# Side-chain swaps in a minibinder against a bacterial protein tyrosine phosphatase

The target is a bacterial protein tyrosine phosphatase, an enzyme that removes phosphate from phosphotyrosine.

Target sequence: MKILMVCLGNICRSPMAEGVLRELARKQGLDVRTDSAGTGGYHVGEAPDQRAQTAMLRQHIDISDLRARQFEAADFHRFDLLLAMDAHNLRDMQRLAPDVALAGKARLIMDYAPAHPMREVPDPYYGDDEGFRKVYDMIHEACENLINDVRG

The site is mostly loops, which carry the target's L8, Y42, H43, E46, D123, Y125 and Y126, alongside a helical stretch bearing H88, R91, D92 and R95. The binder is a helical miniprotein of 92 residues.

Starting binder: SSERLPRPPVEIIVENARNPQQLQAVFDRLKAQLKSPEVKRQLGRFAHYYEMALYKTPDELREMLAKAEREGDENLAYMLRRVLERKLAELA

In silico complex, binder last:
Amino acid sequence: MKILMVCLGNICRSPMAEGVLRELARKQGLDVRTDSAGTGGYHVGEAPDQRAQTAMLRQHIDISDLRARQFEAADFHRFDLLLAMDAHNLRDMQRLAPDVALAGKARLIMDYAPAHPMREVPDPYYGDDEGFRKVYDMIHEACENLINDVRG
Amino acid sequence: SSERLPRPPVEIIVENARNPQQLQAVFDRLKAQLKSPEVKRQLGRFAHYYEMALYKTPDELREMLAKAEREGDENLAYMLRRVLERKLAELA
């Protein structure tokens, strides 16, 4: 199963989500392939934000190998599920969808964390380290439920 | 960062982009004209923050502006004043 994580810049939320899902799939021996992309091309070619890398290393997950890239319409064909971090990401992705059936592959990541009160993962880019910890906690909850759904 | 982001590309973005699609188009054009990797990174950081600002309320923008002014970030302060001015005009 191929899953794409999408946020605005692809240096904070979506590489963290890719890393969490990649590690959960690895630990459980599941054939889940992960990638991430950004709706804005502002950081193309950059590694994840150092604060995101630090938050992930506290969880023993190394995302330093990831590089930011632009989300594109072809991604709707390449992936089985596309997970947006917030409603703005989702709208921007759906604008690029080739048709309605493919647009249906895109959902909010927090749809997999229905018990969590927040429906959108906040962009921590101009915030502090607490914002990155909150982002990790939300993503981890959603990805655990998603992996459990994949496992069956 | 070691290099300052020049004011002219900042002004071009703020005065020619009112939504994310316009912003991405203006950013791509400006990035293609720039030579310094560090200036390109700074422009990307600025454009990212501008897109976030487009979705903020006037109260949130006032808080962001106060912070930018305290930190002496003249490019961000300029941008936040313009975004706030436009949002207040829309509410009038």

All structures and effects on binding here come from computation, and none is measured. Each variant is compared with the parent sequence, meaning the best design so far.

## 1. G44→L

The binder's G44, in helix 3, only grazes the target's Y42 and H43. With leucine there, predicted affinity falls sharply. The variant has no reliable bound pose, so its contacts cannot be read. Leucine probably needs room that the close approach of this helix to the target loop does not leave.

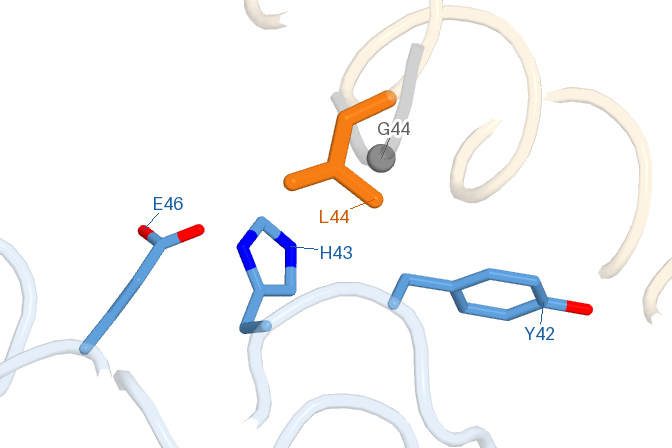
G44→L near the target's Y42, H43 and E46, with the old side chain in gray, the new one in orange and target residues in blue. Only one of the repeated predictions is pictured each time, with dashes for its possible hydrogen bonds; the text follows the consensus of the predictions, so the two can differ.

## 2. Y55→N

Further along helix 3, Y55 rests against the target's H88. Swapping it for asparagine leaves predicted affinity about level. The smaller side chain still reaches H88, which suggests that the ring is dispensable. Elsewhere, the binder's Q24 gains a hydrogen bond to target Q70, and its H48 loses contact with target Y42.

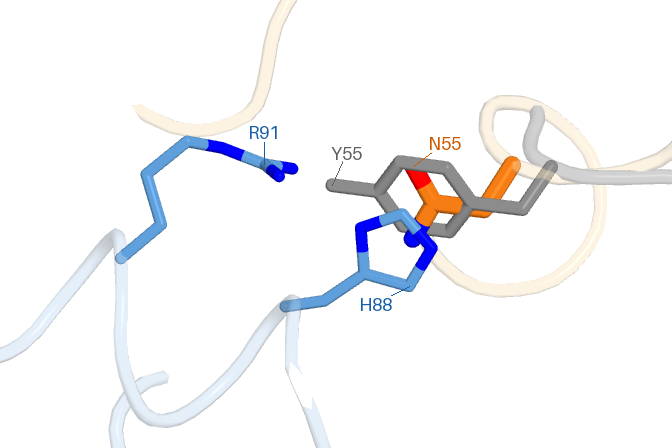
Y55→N with the target's H88 and R91.

## 3. Y55→T

The same tyrosine, lying against target H88, now becomes threonine. The modelled interaction hardly changes. Threonine keeps the H88 contact, with the same shifts at binder Q24 and H48 as asparagine, so this position seems to tolerate quite different shapes.

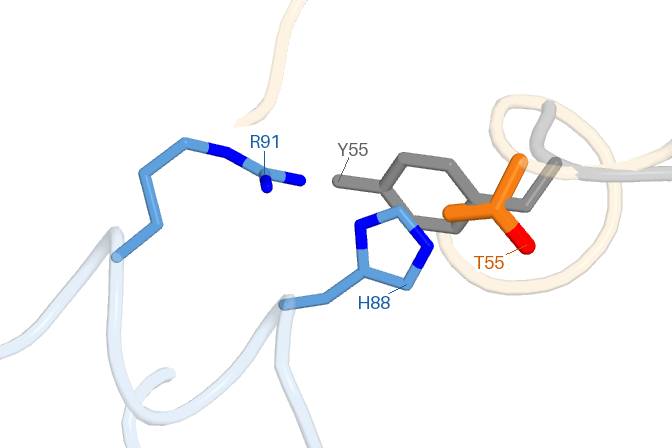
Y55→T with the target's H88 and R91.

## 4. L23→I

In helix 2, the binder's L23 packs against target Y42. Predicted affinity decreases when isoleucine takes its place. I23 still touches Y42, so the contacts alone do not explain the loss. Branching nearer the backbone may fit the ring, or the helix, less well.

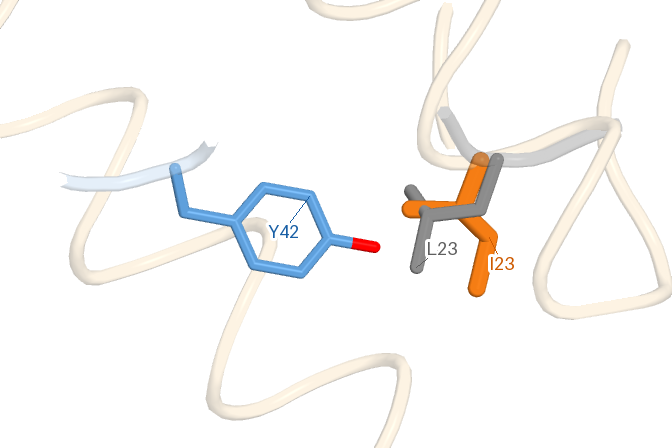
L23→I beside the target's Y42.

## 5. R45→E

This swap reverses the charge of R45, a helix 3 residue that brushes the target's H43 and Y125. There is no real change in predicted affinity. Glutamate makes equally faint contact, which probably explains why the charge matters so little. The binder's Q24 again bonds to target Q70, and its H48 comes away from target Y42.

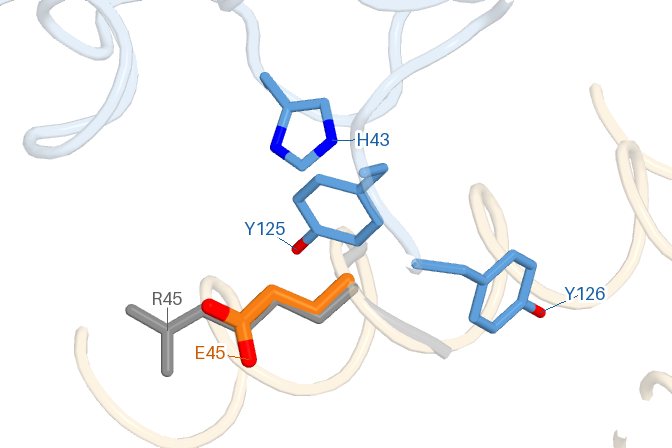
R45→E near the target's H43, Y125 and Y126.

## 6. F27→S

F27 sits one turn from L23 in helix 2 and also leans on target Y42. With serine, the modelled interaction gets weaker. S27 scarcely reaches the tyrosine, although the binder's K31 picks up a hydrogen bond to the Y42 backbone. That bond apparently cannot replace the broad nonpolar surface of a phenyl ring.

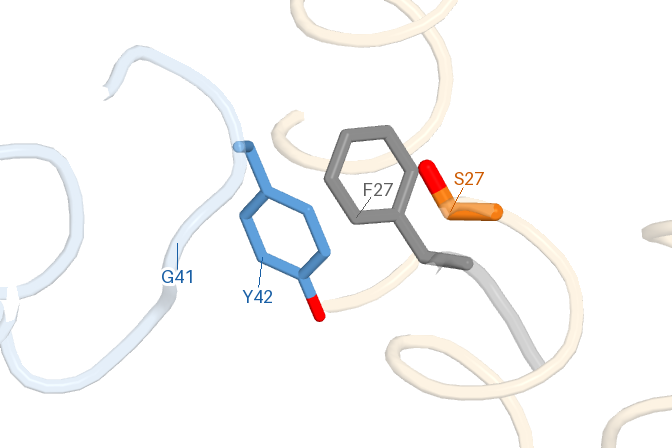
F27→S with the target's G41 and Y42.

## 7. Q21→W

The binder's Q21, in helix 2, makes only glancing contact with the target's D92 and R95. Tryptophan leaves predicted affinity essentially where it was. The indole lies against R95, and binder M64 gains contact with target Y126 while binder H48 loses target Y42. Extra contact at what seems to be the rim evidently need not pay off.

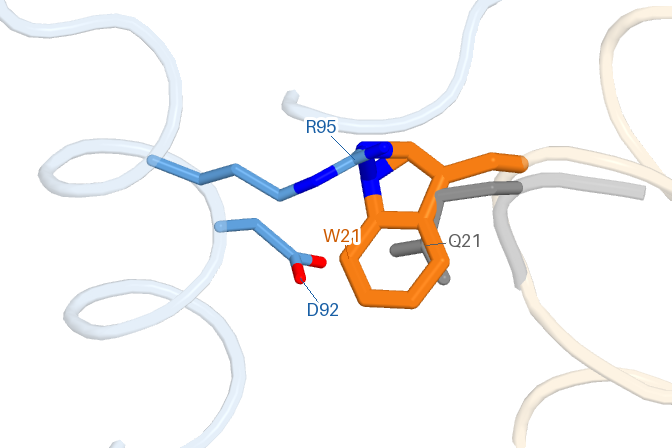
Q21→W beside the target's D92 and R95.

## 8. L23→Y

Here tyrosine replaces the binder leucine that packs on target Y42. Predicted affinity drops steeply. Despite its size, Y23 makes almost no contact with Y42. Taken with isoleucine, this suggests a space fitted to leucine's shape, where neither different branching nor a larger ring sits well.

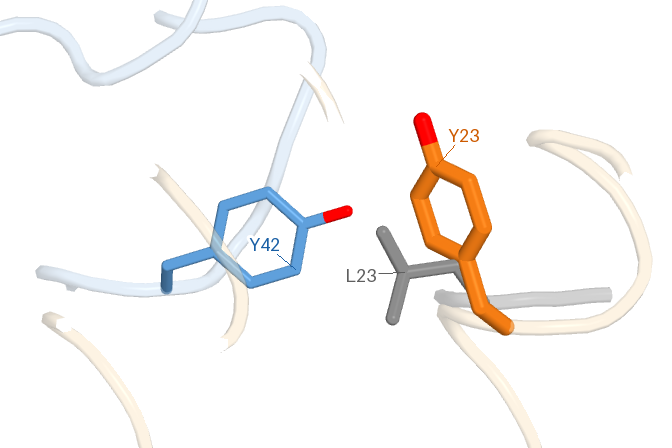
L23→Y beside the target's Y42.

## 9. L80→F

L80, in the binder's helix 5, has no consistent contact with the target. With phenylalanine, predicted affinity rises, and this variant becomes the parent sequence.

F80 reaches target Y126, and helix 4 joins in: M64 packs against that tyrosine, and the backbones of M64 and A68 hydrogen-bond to it. Binder H48 loses its contact with target Y42. The likely explanation is that the longer, flat side chain helps complete a pocket around Y126, holding it where neighboring binder residues can engage it too.

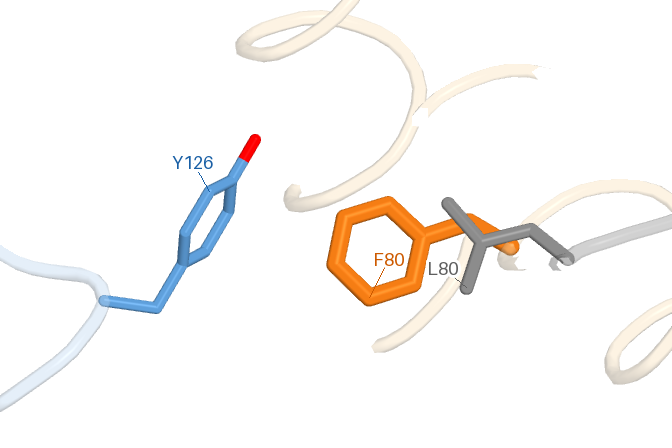
L80→F beside the target's Y126.

## 10. Y49→H

In the new parent sequence, Y49 of helix 3 lies against the target's Y125 and Y126. The modelled interaction is about as strong with histidine. H49 keeps both contacts, and binder R41 gains one with target E46. A smaller, more polar ring appears to do much the same job.

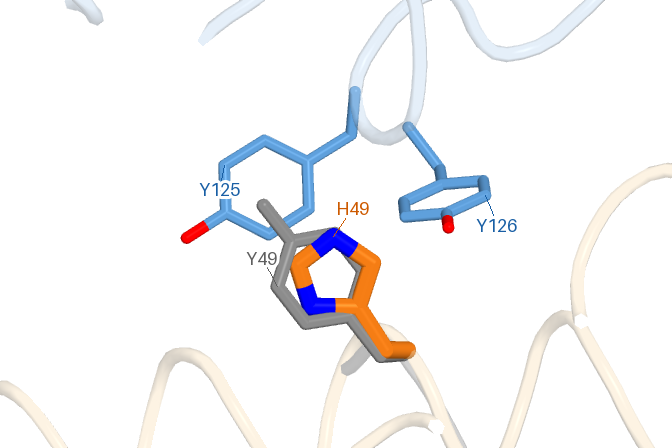
Y49→H with the target's Y125 and Y126.

## 11. Y49→L

This time leucine replaces the binder tyrosine that touches target Y125 and Y126. Predicted affinity increases, and the swap is carried forward alongside F80.

L49 contacts the same target rings, while binder M52 loses its contact with Y126 and the M64 backbone loses its hydrogen bond to it. The contacts therefore do not account for the gain. Perhaps a compact, wholly nonpolar side chain settles against these tyrosines better than either tyrosine or histidine does.

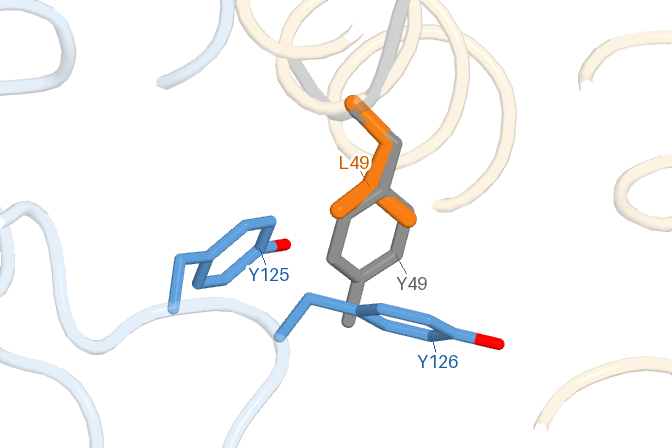
Y49→L with the target's Y125 and Y126.

## 12. L49→R

The newly installed L49, packed against target Y125 and Y126, is swapped for arginine. The modelled interaction gets much weaker, so leucine stays.

R49 still touches both tyrosines and adds a backbone hydrogen bond with Y126, and binder M52 regains contact with that residue. However, the binder's K67 and L76 no longer pack on Y126, and the A68 backbone bond to it disappears. A long, charged side chain probably disturbs the pocket that the uncharged residues tried here can share with Y126.

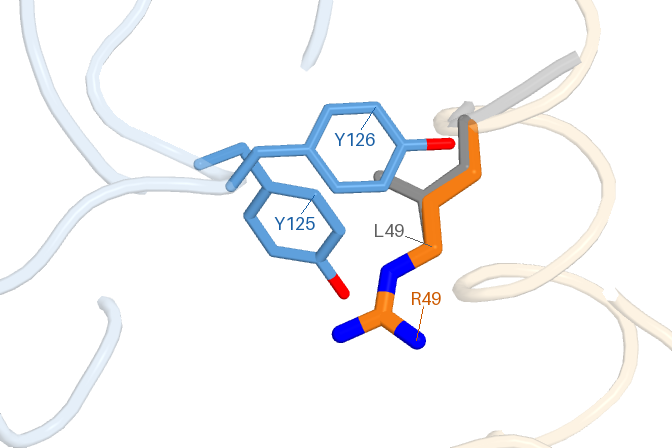
L49→R with the target's Y125 and Y126.

## 13. Q21→E

Binder Q21, still only skimming target D92 and R95, becomes glutamate. Predicted affinity holds about steady. E21 forms a salt bridge with R95 but also sits near the negative D92. Attraction and repulsion may cancel, or, as tryptophan also suggests, the position may be too peripheral to matter much.

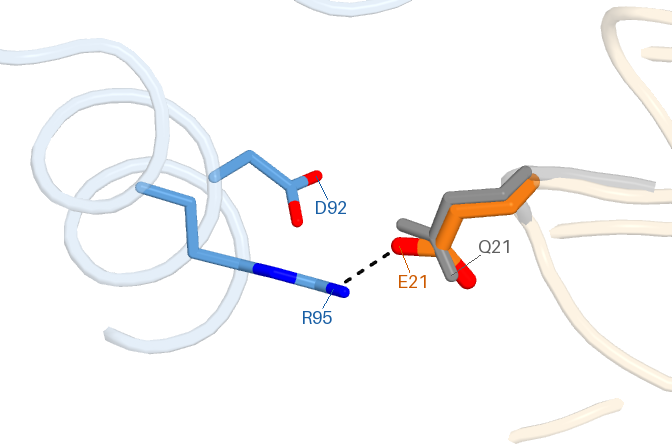
Q21→E beside the target's D92 and R95.

## 14. A68→G

A68, in helix 4, hydrogen-bonds to target Y126 through its backbone. Removing its methyl group has little effect on predicted affinity. Glycine keeps the bond, as one might expect of a main-chain interaction, and the bond from the binder's M64 backbone to Y126 returns.

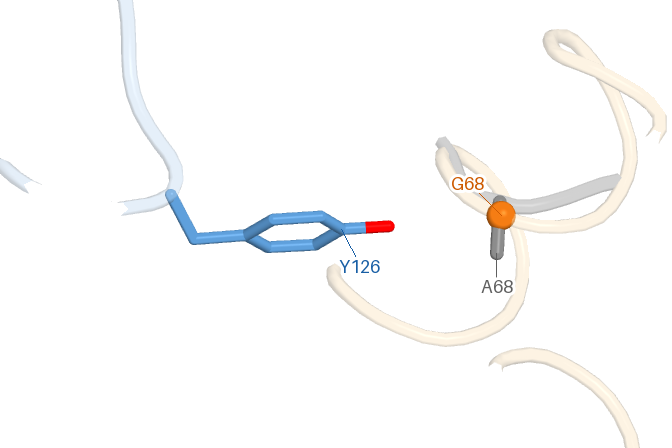
A68→G beside the target's Y126.

## 15. M64→Y

One turn earlier in helix 4, M64 packs against target Y126. With tyrosine, the modelled interaction stays much the same. Y64 takes over the contact, so this side of the pocket seems to accept either a flexible chain or a ring.

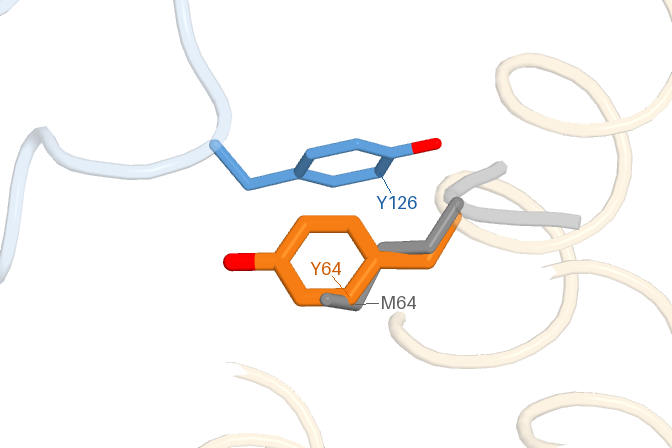
M64→Y beside the target's Y126.

## 16. R45→K

In the current parent sequence, binder R45 rests on target Y125. Predicted affinity barely moves on swapping it for lysine, which keeps that contact. Since glutamate was also tolerated in the starting design, arginine's particular head group seems to contribute little.

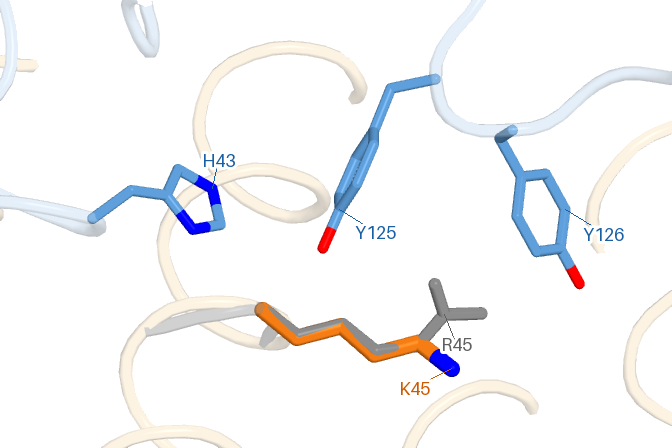
R45→K near the target's H43, Y125 and Y126.

## 17. E51→Q

E51, in helix 3, packs against the target's L8 and Y42, hydrogen-bonds to Y42 and lies close to the like-charged D92. Glutamine gives no appreciable change in predicted affinity. It preserves the packing and the bond while removing the like-charge pairing, and binder Q24 gains a hydrogen bond to target Q70. Any repulsion from D92 was probably mild.

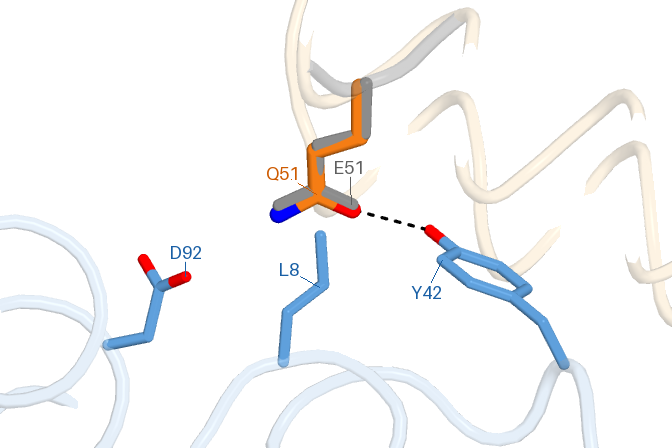
E51→Q with the target's L8, Y42 and D92.

## What this target wants from a binder

The best design overall carries L80→F and Y49→L. Its predicted affinity is far higher than that of the starting binder, and its interface is modelled with confidence.

Final binder: SSERLPRPPVEIIVENARNPQQLQAVFDRLKAQLKSPEVKRQLGRFAHLYEMALYKTPDELREMLAKAEREGDENLAYMFRRVLERKLAELA

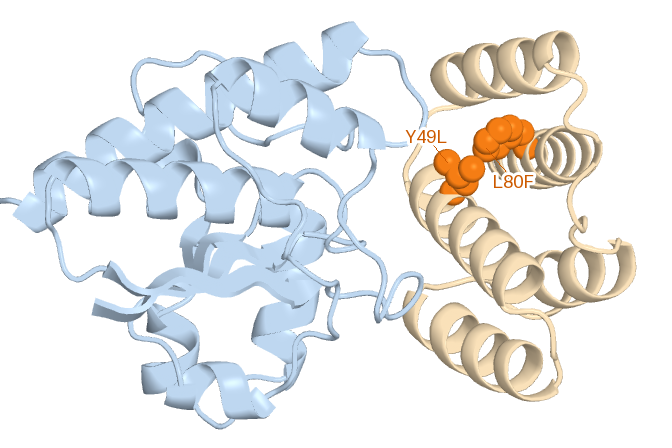
The whole final complex, with the target in pale blue, the binder in pale orange and the side chains that differ from the start as orange spheres.

The predictions favor close, largely nonpolar packing around the target's loop tyrosines. Target Y42 is met by the binder's L23, F27, A47 and E51, with leucine preferred at 23 and a phenyl ring preferred over serine at 27. Target Y126 is surrounded by the binder's L49, M64, K67, L76 and F80, with a hydrogen bond from the A68 backbone. Among the residues tried, leucine does best at 49 and phenylalanine at 80.

Between these patches, binder H48 packs on the target's L8, Y42, H43 and Y125 and hydrogen-bonds to H43 and D123, while binder M52 covers D123 and Y125. Neither is swapped, so their importance is inferred from contacts alone.

Binder positions 21, 45, 51, 55, 64 and 68 tolerate the swaps tried, without a predicted gain. The predictions argue against bulk at G44, reshaping L23, shrinking F27 to serine and placing arginine at 49.